# Substitutions in a minibinder against the endonuclease Vsr

The target is the DNA mismatch endonuclease Vsr from Rhizobiaceae.

Target sequence: MPALKRTDVHSPSVRSFNMSRIRSVDTAPEMLIRRGLHARGRRFRLHTPNVPGRPDLLFPKHQAAFFVHGCFWHGHTCPLFRVPASRTEFWIRKIGANRLRDQRNSQELVAQGWRVLVIWECSTRGRAKRPVGEVLDLCESFLDGDTKRMEITGEWE

Starting binder sequence: SEEELLELLRELSEIKNIEQLEEVFDELPESLKEIIKIYFEIFAEELESSERFQYFVRYMVYEFLKSNRDDFGEYEDEVDELIEEISELLDRQ

The predicted pose of the binder on its target:
Amino acid sequence: MPALKRTDVHSPSVRSFNMSRIRSVDTAPEMLIRRGLHARGRRFRLHTPNVPGRPDLLFPKHQAAFFVHGCFWHGHTCPLFRVPASRTEFWIRKIGANRLRDQRNSQELVAQGWRVLVIWECSTRGRAKRPVGEVLDLCESFLDGDTKRMEITGEWE
Amino acid sequence: SEEELLELLRELSEIKNIEQLEEVFDELPESLKEIIKIYFEIFAEELESSERFQYFVRYMVYEFLKSNRDDFGEYEDEVDELIEEISELLDRQ
Repeated sequence: MPALKRTDVHSPSVRSFNMSRIRSVDTAPEMLIRRGLHARGRRFRLHTPNVPGRPDLLFPKHQAAFFVHGCFWHGHTCPLFRVPASRTEFWIRKIGANRLRDQRNSQELVAQGWRVLVIWECSTRGRAKRPVGEVLDLCESFLDGDTKRMEITGEWE
Repeated sequence: SEEELLELLRELSEIKNIEQLEEVFDELPESLKEIIKIYFEIFAEELESSERFQYFVRYMVYEFLKSNRDDFGEYEDEVDELIEEISELLDRQ
């Protein structure tokens, strides 16, 4: 692959793409969730040590652990990301290791009595994103219910 | 080395434009190079602003550290400190 120095950032095809109309895309997925739930009066802990998998948000009152997963790094098959064609065996191994770790952490959390919600990046960014209010409604529905494991993804066919 | 990579990532989180990124790009891990290219293809218009450029690069460093934390061996505490620092910067922007 060529270096960024000449063409990678400013290719004409990328500039013509109409991404400028997606203004909420500026906010990182995790910050969207933190700010949205905080604005709705939900309280959570951040950066809690000694909890399997280091959840991004922890809700001790509801026994709930949230992970806001980047779709690339956690190997989500969705419209936002695909495994790079270059060095495919390397990437399958790297992403596969991450997916196995995610599975083990989720199993350990559930075994300890935690309910686990995964919010995928594609639910908040890209062409498959949901309205942010809908993502937050789903988060609150999970908190207020008793479902043990749930994932929130973008919407595509 | 892990310590040298951490220092490079700290520097990367403070760059403000494409010229500064180009100066260090070849030294970055291949996995980080690839995600940077993908994000630049998707969000090119946002990346033309200096404030949006730094924000997206910070986010990419943040996600890299979180997803590769275990690769830093004895420097996990330093990784956690940098993760928290970048998290606070992202929250303010």

The structures and binding effects described here, however plausible, are computed predictions rather than measurements.

## Glu34→Asp

The starting binder is the first template, the design on which a substitution is made and against which it is judged. Its Glu34, in helix 3, rests against the target's Pro84 and Trp91. How does Glu34→Asp affect recognition of the target?

Predicted recognition suffers. Asp34 stays against Trp91, hydrogen-bonds to it and forms a salt bridge with target Arg87, but leaves Pro84 as the binder shifts. The new polar contacts may not repay the packing that the longer side chain provides.

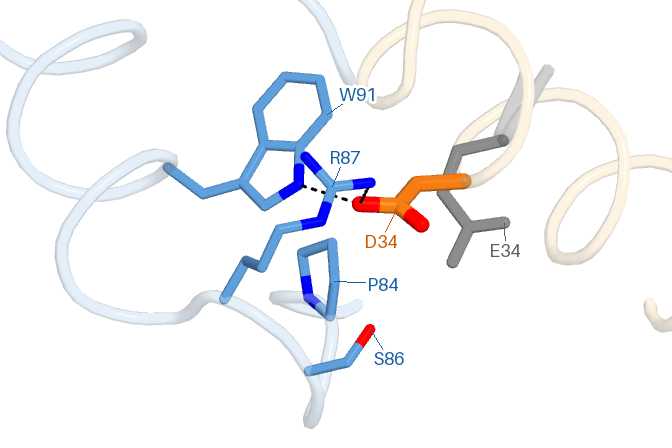
Glu34→Asp, with the old side chain gray, the new one orange and target Pro84, Ser86, Arg87 and Trp91 blue. Here and below, any dashes link polar atoms that lie close in one sampled model; the text follows the consensus of the predictions, so the two can differ.

## Tyr62→Arg

Binder Tyr62, in helix 4, lies against target Glu30 and hydrogen-bonds to it and to Arg34. How would you characterise the effect of Tyr62→Arg on binding?

It is strongly unfavourable in the prediction, and the binder can no longer be placed with confidence. Arginine could pair with the glutamate, but it probably repels Arg34 and offers no ring for packing.

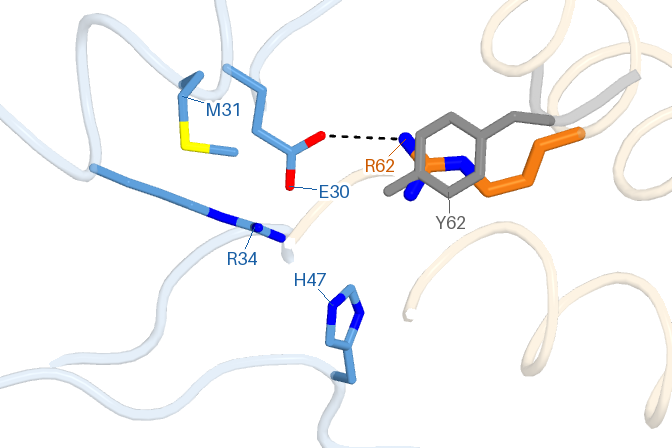
Tyr62→Arg beside target Glu30, Met31, Arg34 and His47.

## Asn68→Ile

In binder helix 4, Asn68 touches target Trp73 and hydrogen-bonds to Lys94. Which binds more tightly, the Asn68→Ile design or the template?

The template is predicted to. The binder adopts a different pose, in which Ile68 has no lasting target contact. Isoleucine's side chain cannot accept a hydrogen bond from lysine, which may remove an anchor for the original arrangement.

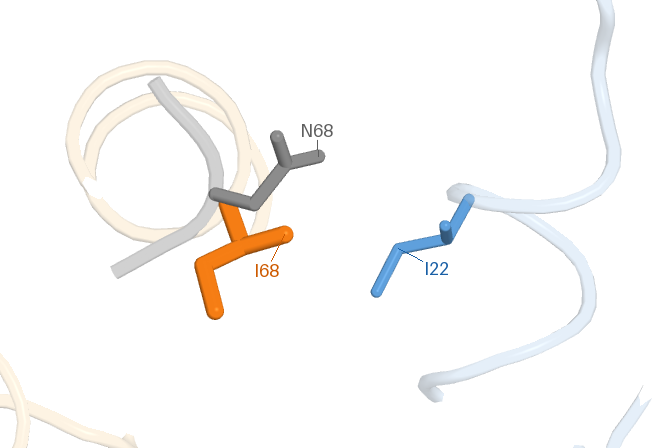
Asn68→Ile with target Ile22, the old binder superimposed on the new pose.

## Glu30→Asp

The binder's own Glu30, in helix 3, only grazes target Arg87 and Trp91. What does Glu30→Asp do to recognition?

Recognition is expected to suffer. Asp30 gains a salt bridge with Arg87, but the binder shifts: among other changes, its Tyr62 loses the hydrogen bond to target Arg34 and its Leu90 leaves target Met31. These distant losses may outweigh the local gain.

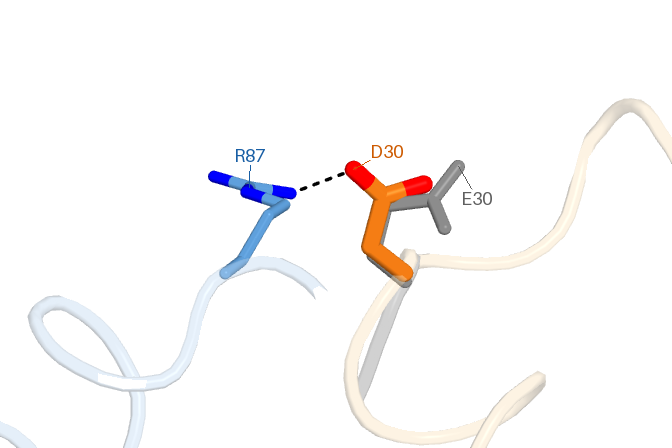
Glu30→Asp on the binder, with target Arg87.

## Asn68→Tyr

Asn68→Tyr puts an aromatic ring where the binder's small amide meets target Trp73 and Lys94. Is the effect on binding favourable, unfavourable or neutral?

It is very unfavourable: predicted binding falls sharply, and no reliable pose emerges. Although tyrosine can hydrogen-bond, its hydroxyl lies much farther from the backbone and probably cannot stand in for the amide.

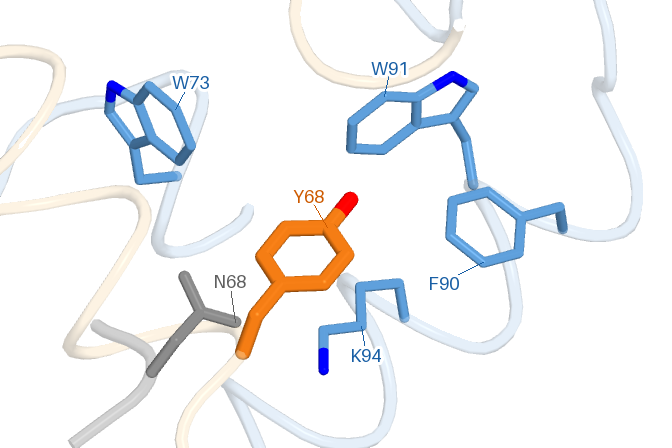
Asn68→Tyr with target Trp73, Phe90, Trp91 and Lys94.

## Phe40→Val

Phe40, in binder helix 3, makes no consistent contact with the target. Comparing the Phe40→Val design with the template, which binds more tightly?

The template does, according to the prediction. Val40 makes no consistent contact either, yet the pose shifts. Interface contacts do not explain the loss; the larger ring may support the binder's own fold.

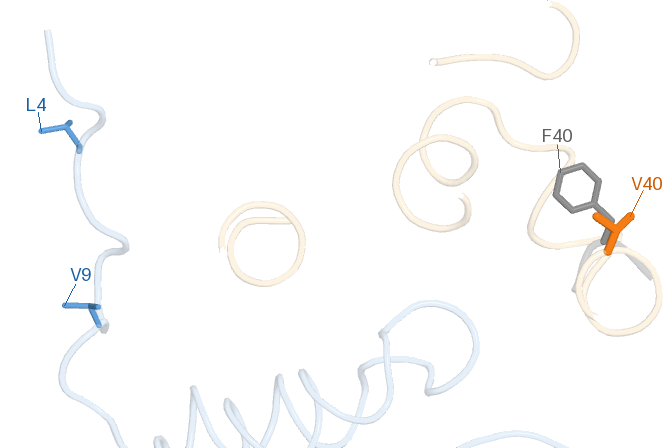
Phe40→Val with target Leu4 and Val9.

## Arg52→Phe

Binder Arg52, in helix 4, forms a salt bridge with target Asp26. Can you work out how Arg52→Phe affects recognition?

Modelled recognition suffers greatly, leaving the binder's position uncertain. A likely cause is that phenylalanine removes the charge pairing and presents a nonpolar ring to a carboxylate.

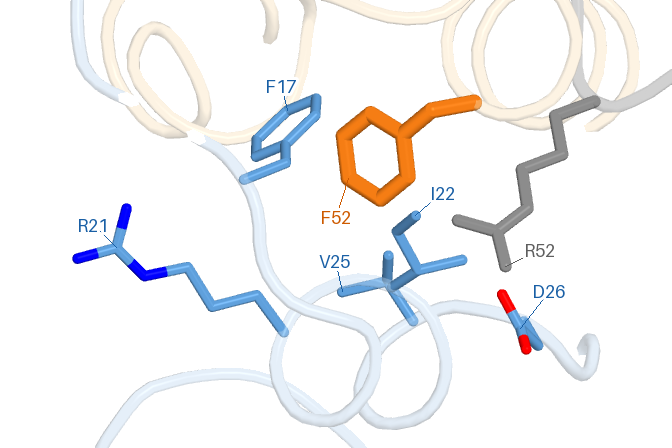
Arg52→Phe with target Phe17, Arg21, Ile22, Val25 and Asp26.

## Tyr62→Trp

Tyr62→Trp enlarges the binder side chain that rests on target Glu30 and hydrogen-bonds to it and to Arg34. What is the effect on binding?

Computed binding is much worse. Trp62 lies against target Glu30 and Met31 without the hydrogen bonds. In the shifted pose, binder Leu90 loses its contacts with target Met31 and Arg35, and binder Arg69 stops packing against target Arg54. Taken with the arginine result, this suggests that the site needs tyrosine's particular size and hydroxyl.

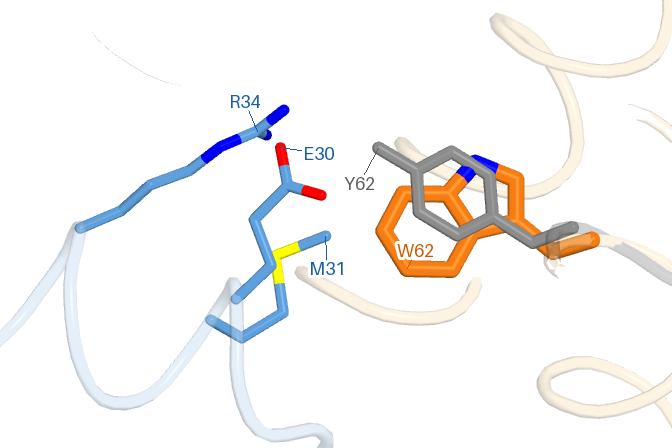
Tyr62→Trp beside target Glu30, Met31 and Arg34.

## Glu63→Lys

Binder Glu63, in helix 4, sits close to another negative charge, target Glu30. Does the Glu63→Lys design or the template bind more tightly?

The template has the better predicted binding. Lys63 touches target Glu30 and forms a salt bridge with Asp56, but it does so in a different pose. Relieving an apparent repulsion may therefore draw the binder into an arrangement that fits less well overall.

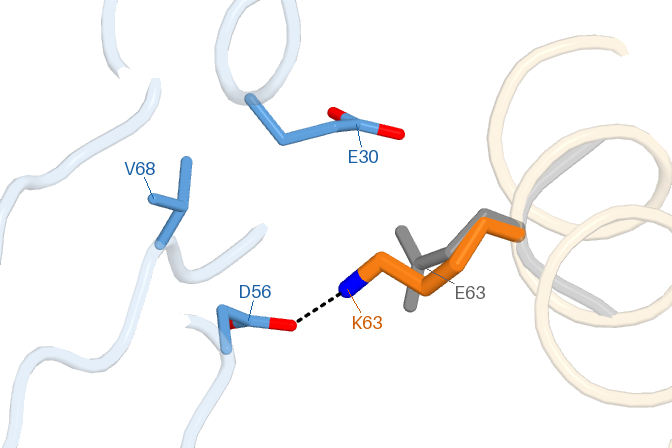
Glu63→Lys with target Glu30, Asp56 and Val68, the old binder superimposed on the new pose.

## Lys66→Glu

Lys66, in binder helix 4, forms salt bridges with target Glu30 and Asp56. How well does the binder recognise the target after Lys66→Glu?

Predicted recognition is far poorer, with no dependable bound arrangement. Reversing the charge would set a carboxylate beside those acidic residues, presumably turning attraction into repulsion.

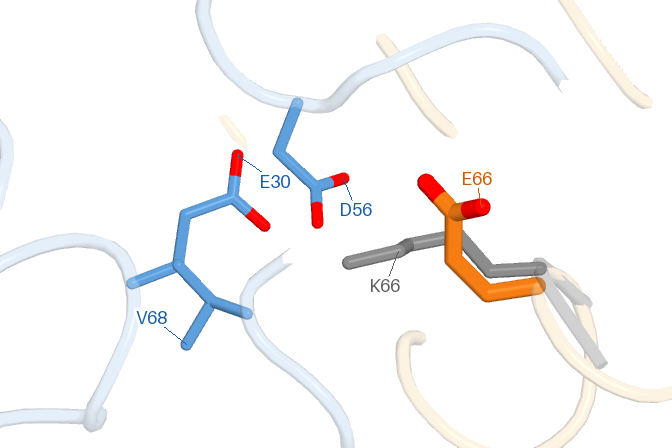
Lys66→Glu overlaid on the template's pose, with target Glu30, Asp56 and Val68.

## Asn68→Leu

Asn68→Leu roughly preserves the shape of the binder side chain that touches target Trp73 and hydrogen-bonds to Lys94, while making it nonpolar. How would you describe its effect on binding?

Binding is predicted to suffer badly, and the pose becomes uncertain. Similar shape is apparently insufficient, which points to the amide's polar chemistry as the useful feature.

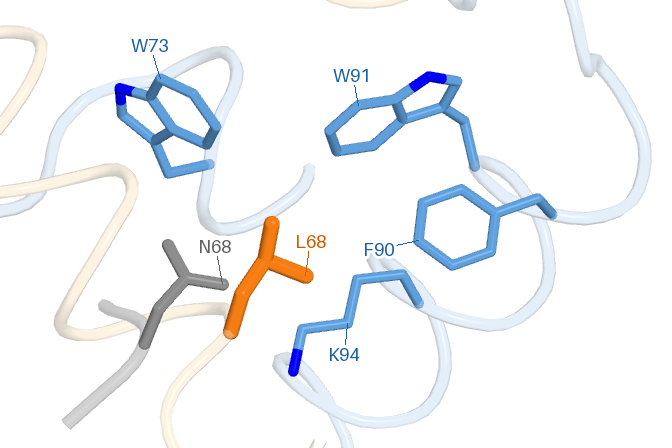
Asn68→Leu with target Trp73, Phe90, Trp91 and Lys94.

## Asp71→Thr

Binder Asp71, in helix 4, makes a salt bridge with target Lys94. Which holds the target more tightly, the template or the Asp71→Thr design?

The template does, by a wide predicted margin. The new design cannot be positioned reliably. Threonine is polar but uncharged, so loss of the attraction to Lys94 is a plausible explanation.

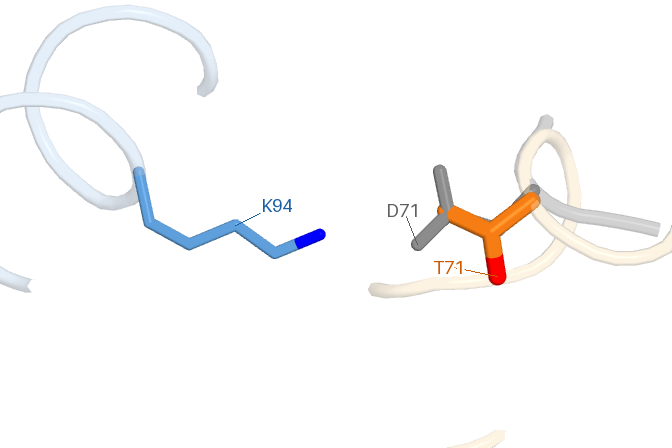
Asp71→Thr with target Lys94.

## Asn68→Val

Asn68→Val places a small, branched side chain at the binder's contact with target Trp73 and Lys94. What happens to recognition?

It deteriorates sharply in the prediction, with no trustworthy pose. Isoleucine, tyrosine, leucine and valine all fall short of asparagine here, consistent with a need for a compact hydrogen-bond acceptor facing Lys94.

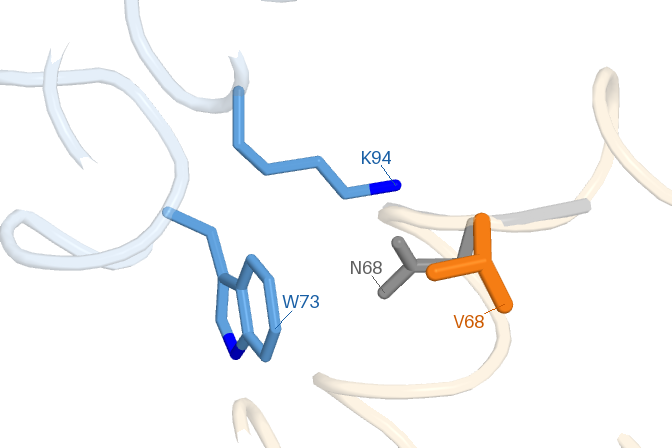
Asn68→Val overlaid on the template's pose, with target Trp73 and Lys94.

## Ile38→Val

Ile38, in binder helix 3, sits against target Phe72. How would you characterise the effect of Ile38→Val on binding?

It is highly unfavourable: modelled binding drops steeply, and the binder's placement is in doubt. Valine is only one carbon smaller, but that carbon may be needed to reach the ring and exclude water.

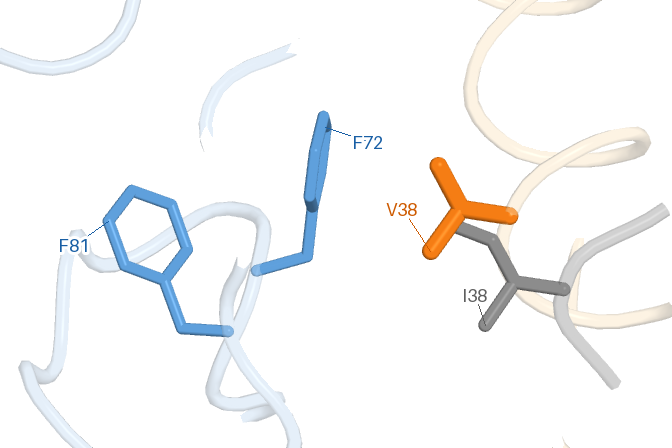
Ile38→Val with target Phe72 and Phe81.

## Ser87→Asp

Binder Ser87, in helix 5, hydrogen-bonds to target Arg34. Which binds more tightly, the Ser87→Asp design or the template?

The Ser87→Asp design is predicted to, and it replaces the starting binder as the template. Asp87 forms a salt bridge with Arg34 and a hydrogen bond with target His47. As the pose shifts, binder Asp91 also pairs with Arg34, while binder Tyr62 gives up its hydrogen bond to it. The added charge pairing seems to outweigh both that loss and the closeness of Asp87 to target Glu30.

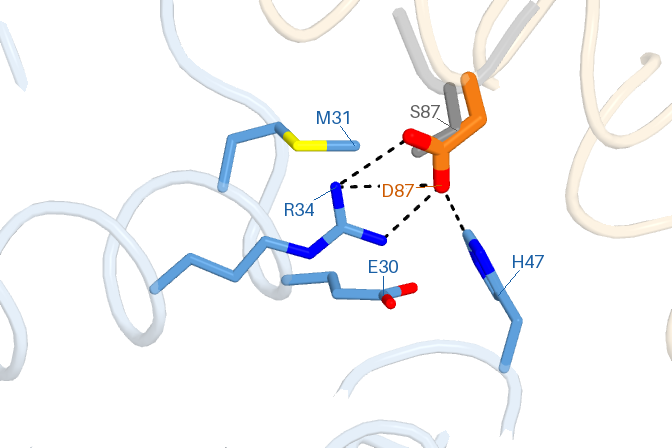
Ser87→Asp with target Glu30, Met31, Arg34 and His47.

## Phe43→Tyr

In the template carrying Asp87, Phe43 of helix 3 rests against target Leu80 and Arg125. How does Phe43→Tyr affect recognition?

Predicted recognition improves, and this design becomes the template. Tyr43 leaves Leu80 but stays against Arg125 and hydrogen-bonds to target Glu121, which binder Tyr39 releases. The pose shifts, giving binder Ser31 and Glu34 polar contacts with target Arg87, and Glu34 a hydrogen bond to target Trp91. Binder Ser31 and Ile35 come away from target Trp73 and Phe72, respectively. The hydroxyl probably helps both through its own bond and through this reseating of helix 3.

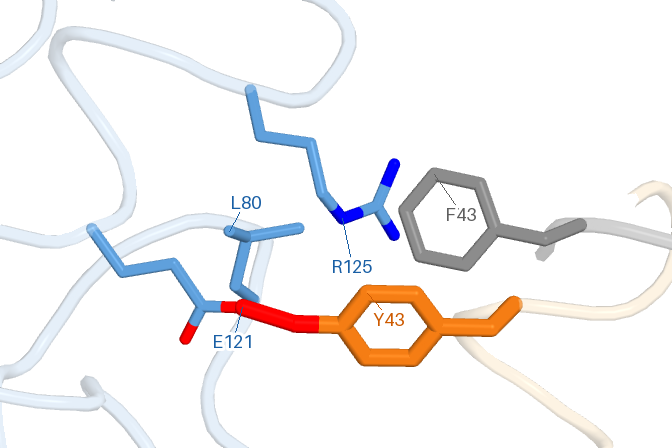
Phe43→Tyr with target Leu80, Glu121 and Arg125.

## Ile42→Met

The template now carries Asp87 and Tyr43. Its Ile42, in helix 3, touches target Leu80 and makes a backbone hydrogen bond to Arg125. What effect does Ile42→Met have on binding?

The effect is neutral: predicted binding is essentially unaltered, and the template keeps Ile42. Met42 lies against target Phe72 instead. Binder Glu34 gains packing against target Arg87, while binder Glu41 loses a salt bridge with target Arg82. These exchanges appear to cancel.

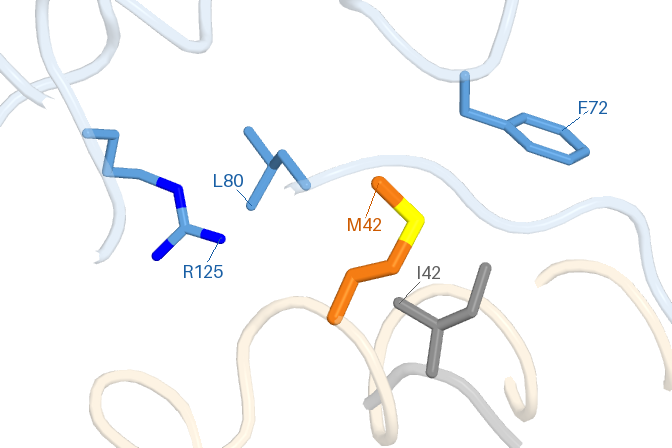
Ile42→Met with target Phe72, Leu80 and Arg125.

## Ile38→Lys

In this template, binder Ile38 nestles against target Phe72 and Pro84. Does the Ile38→Lys design or the template bind more tightly?

The template is expected to bind far more tightly. With lysine, no convincing pose is found, perhaps because burying a charge against this nonpolar patch is costly. Together with the valine result, this suggests that both shape and hydrophobicity matter here.

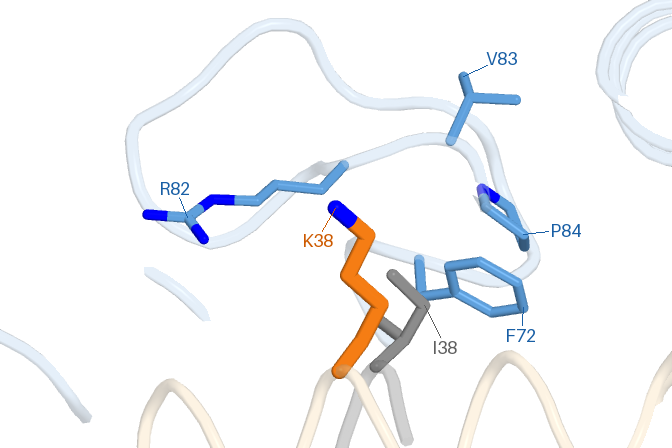
Ile38→Lys overlaid on the template's pose, with target Phe72, Arg82, Val83 and Pro84.

## Phe43→Tyr + Ser87→Asp

The best design overall carries Phe43→Tyr + Ser87→Asp. It is predicted to bind far better than the starting binder, and its interface is modelled with confidence.

Final binder sequence: SEEELLELLRELSEIKNIEQLEEVFDELPESLKEIIKIYFEIYAEELESSERFQYFVRYMVYEFLKSNRDDFGEYEDEVDELIEEIDELLDRQ

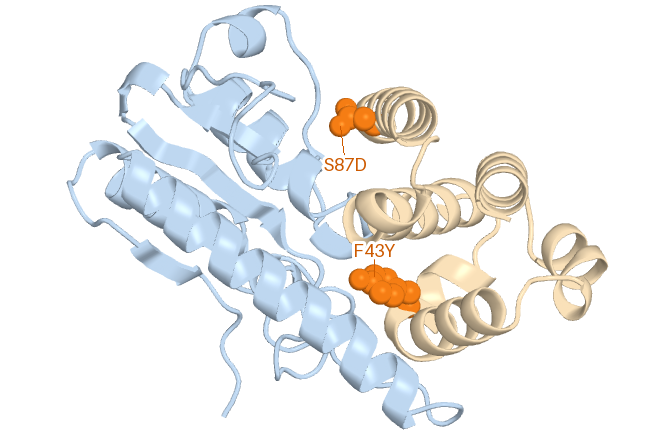
The whole final complex, with the target pale blue, the binder pale orange and the side chains that differ from the start as orange spheres.

## What Vsr wants from a binder

On binder helix 3, the predictions favour nonpolar packing bordered by polar contacts. Isoleucine suits position 38, against target Phe72 and Pro84, while position 42 accepts isoleucine or methionine. Glutamate is preferred to aspartate at 34, beside target Arg87 and Trp91. Tyrosine at 43 offers a ring to target Arg125 and a hydroxyl to Glu121.

On helices 4 and 5, they favour complementary charges and well-placed hydrogen bonds. Binder Lys66 pairs with target Glu30 and Asp56, binder Tyr62 bonds to that same glutamate, and binder Asn68 and Asp71 engage target Lys94. Aspartates at binder positions 87 and 91 suit the basic patch formed by target Arg34 and Arg35. Binder Arg52 is strongly preferred to phenylalanine in the starting design, although its salt bridge with target Asp26 is not among the final contacts.

The predictions disfavour replacing these polar residues with hydrophobic ones, removing or reversing a paired charge, exchanging Tyr62 for arginine or tryptophan, and shortening or charging Ile38. They also argue for caution at binder Glu30, Phe40 and Glu63, where a seemingly harmless or helpful substitution moves the whole binder. A new salt bridge appears to pay only when the rest of the interface still fits.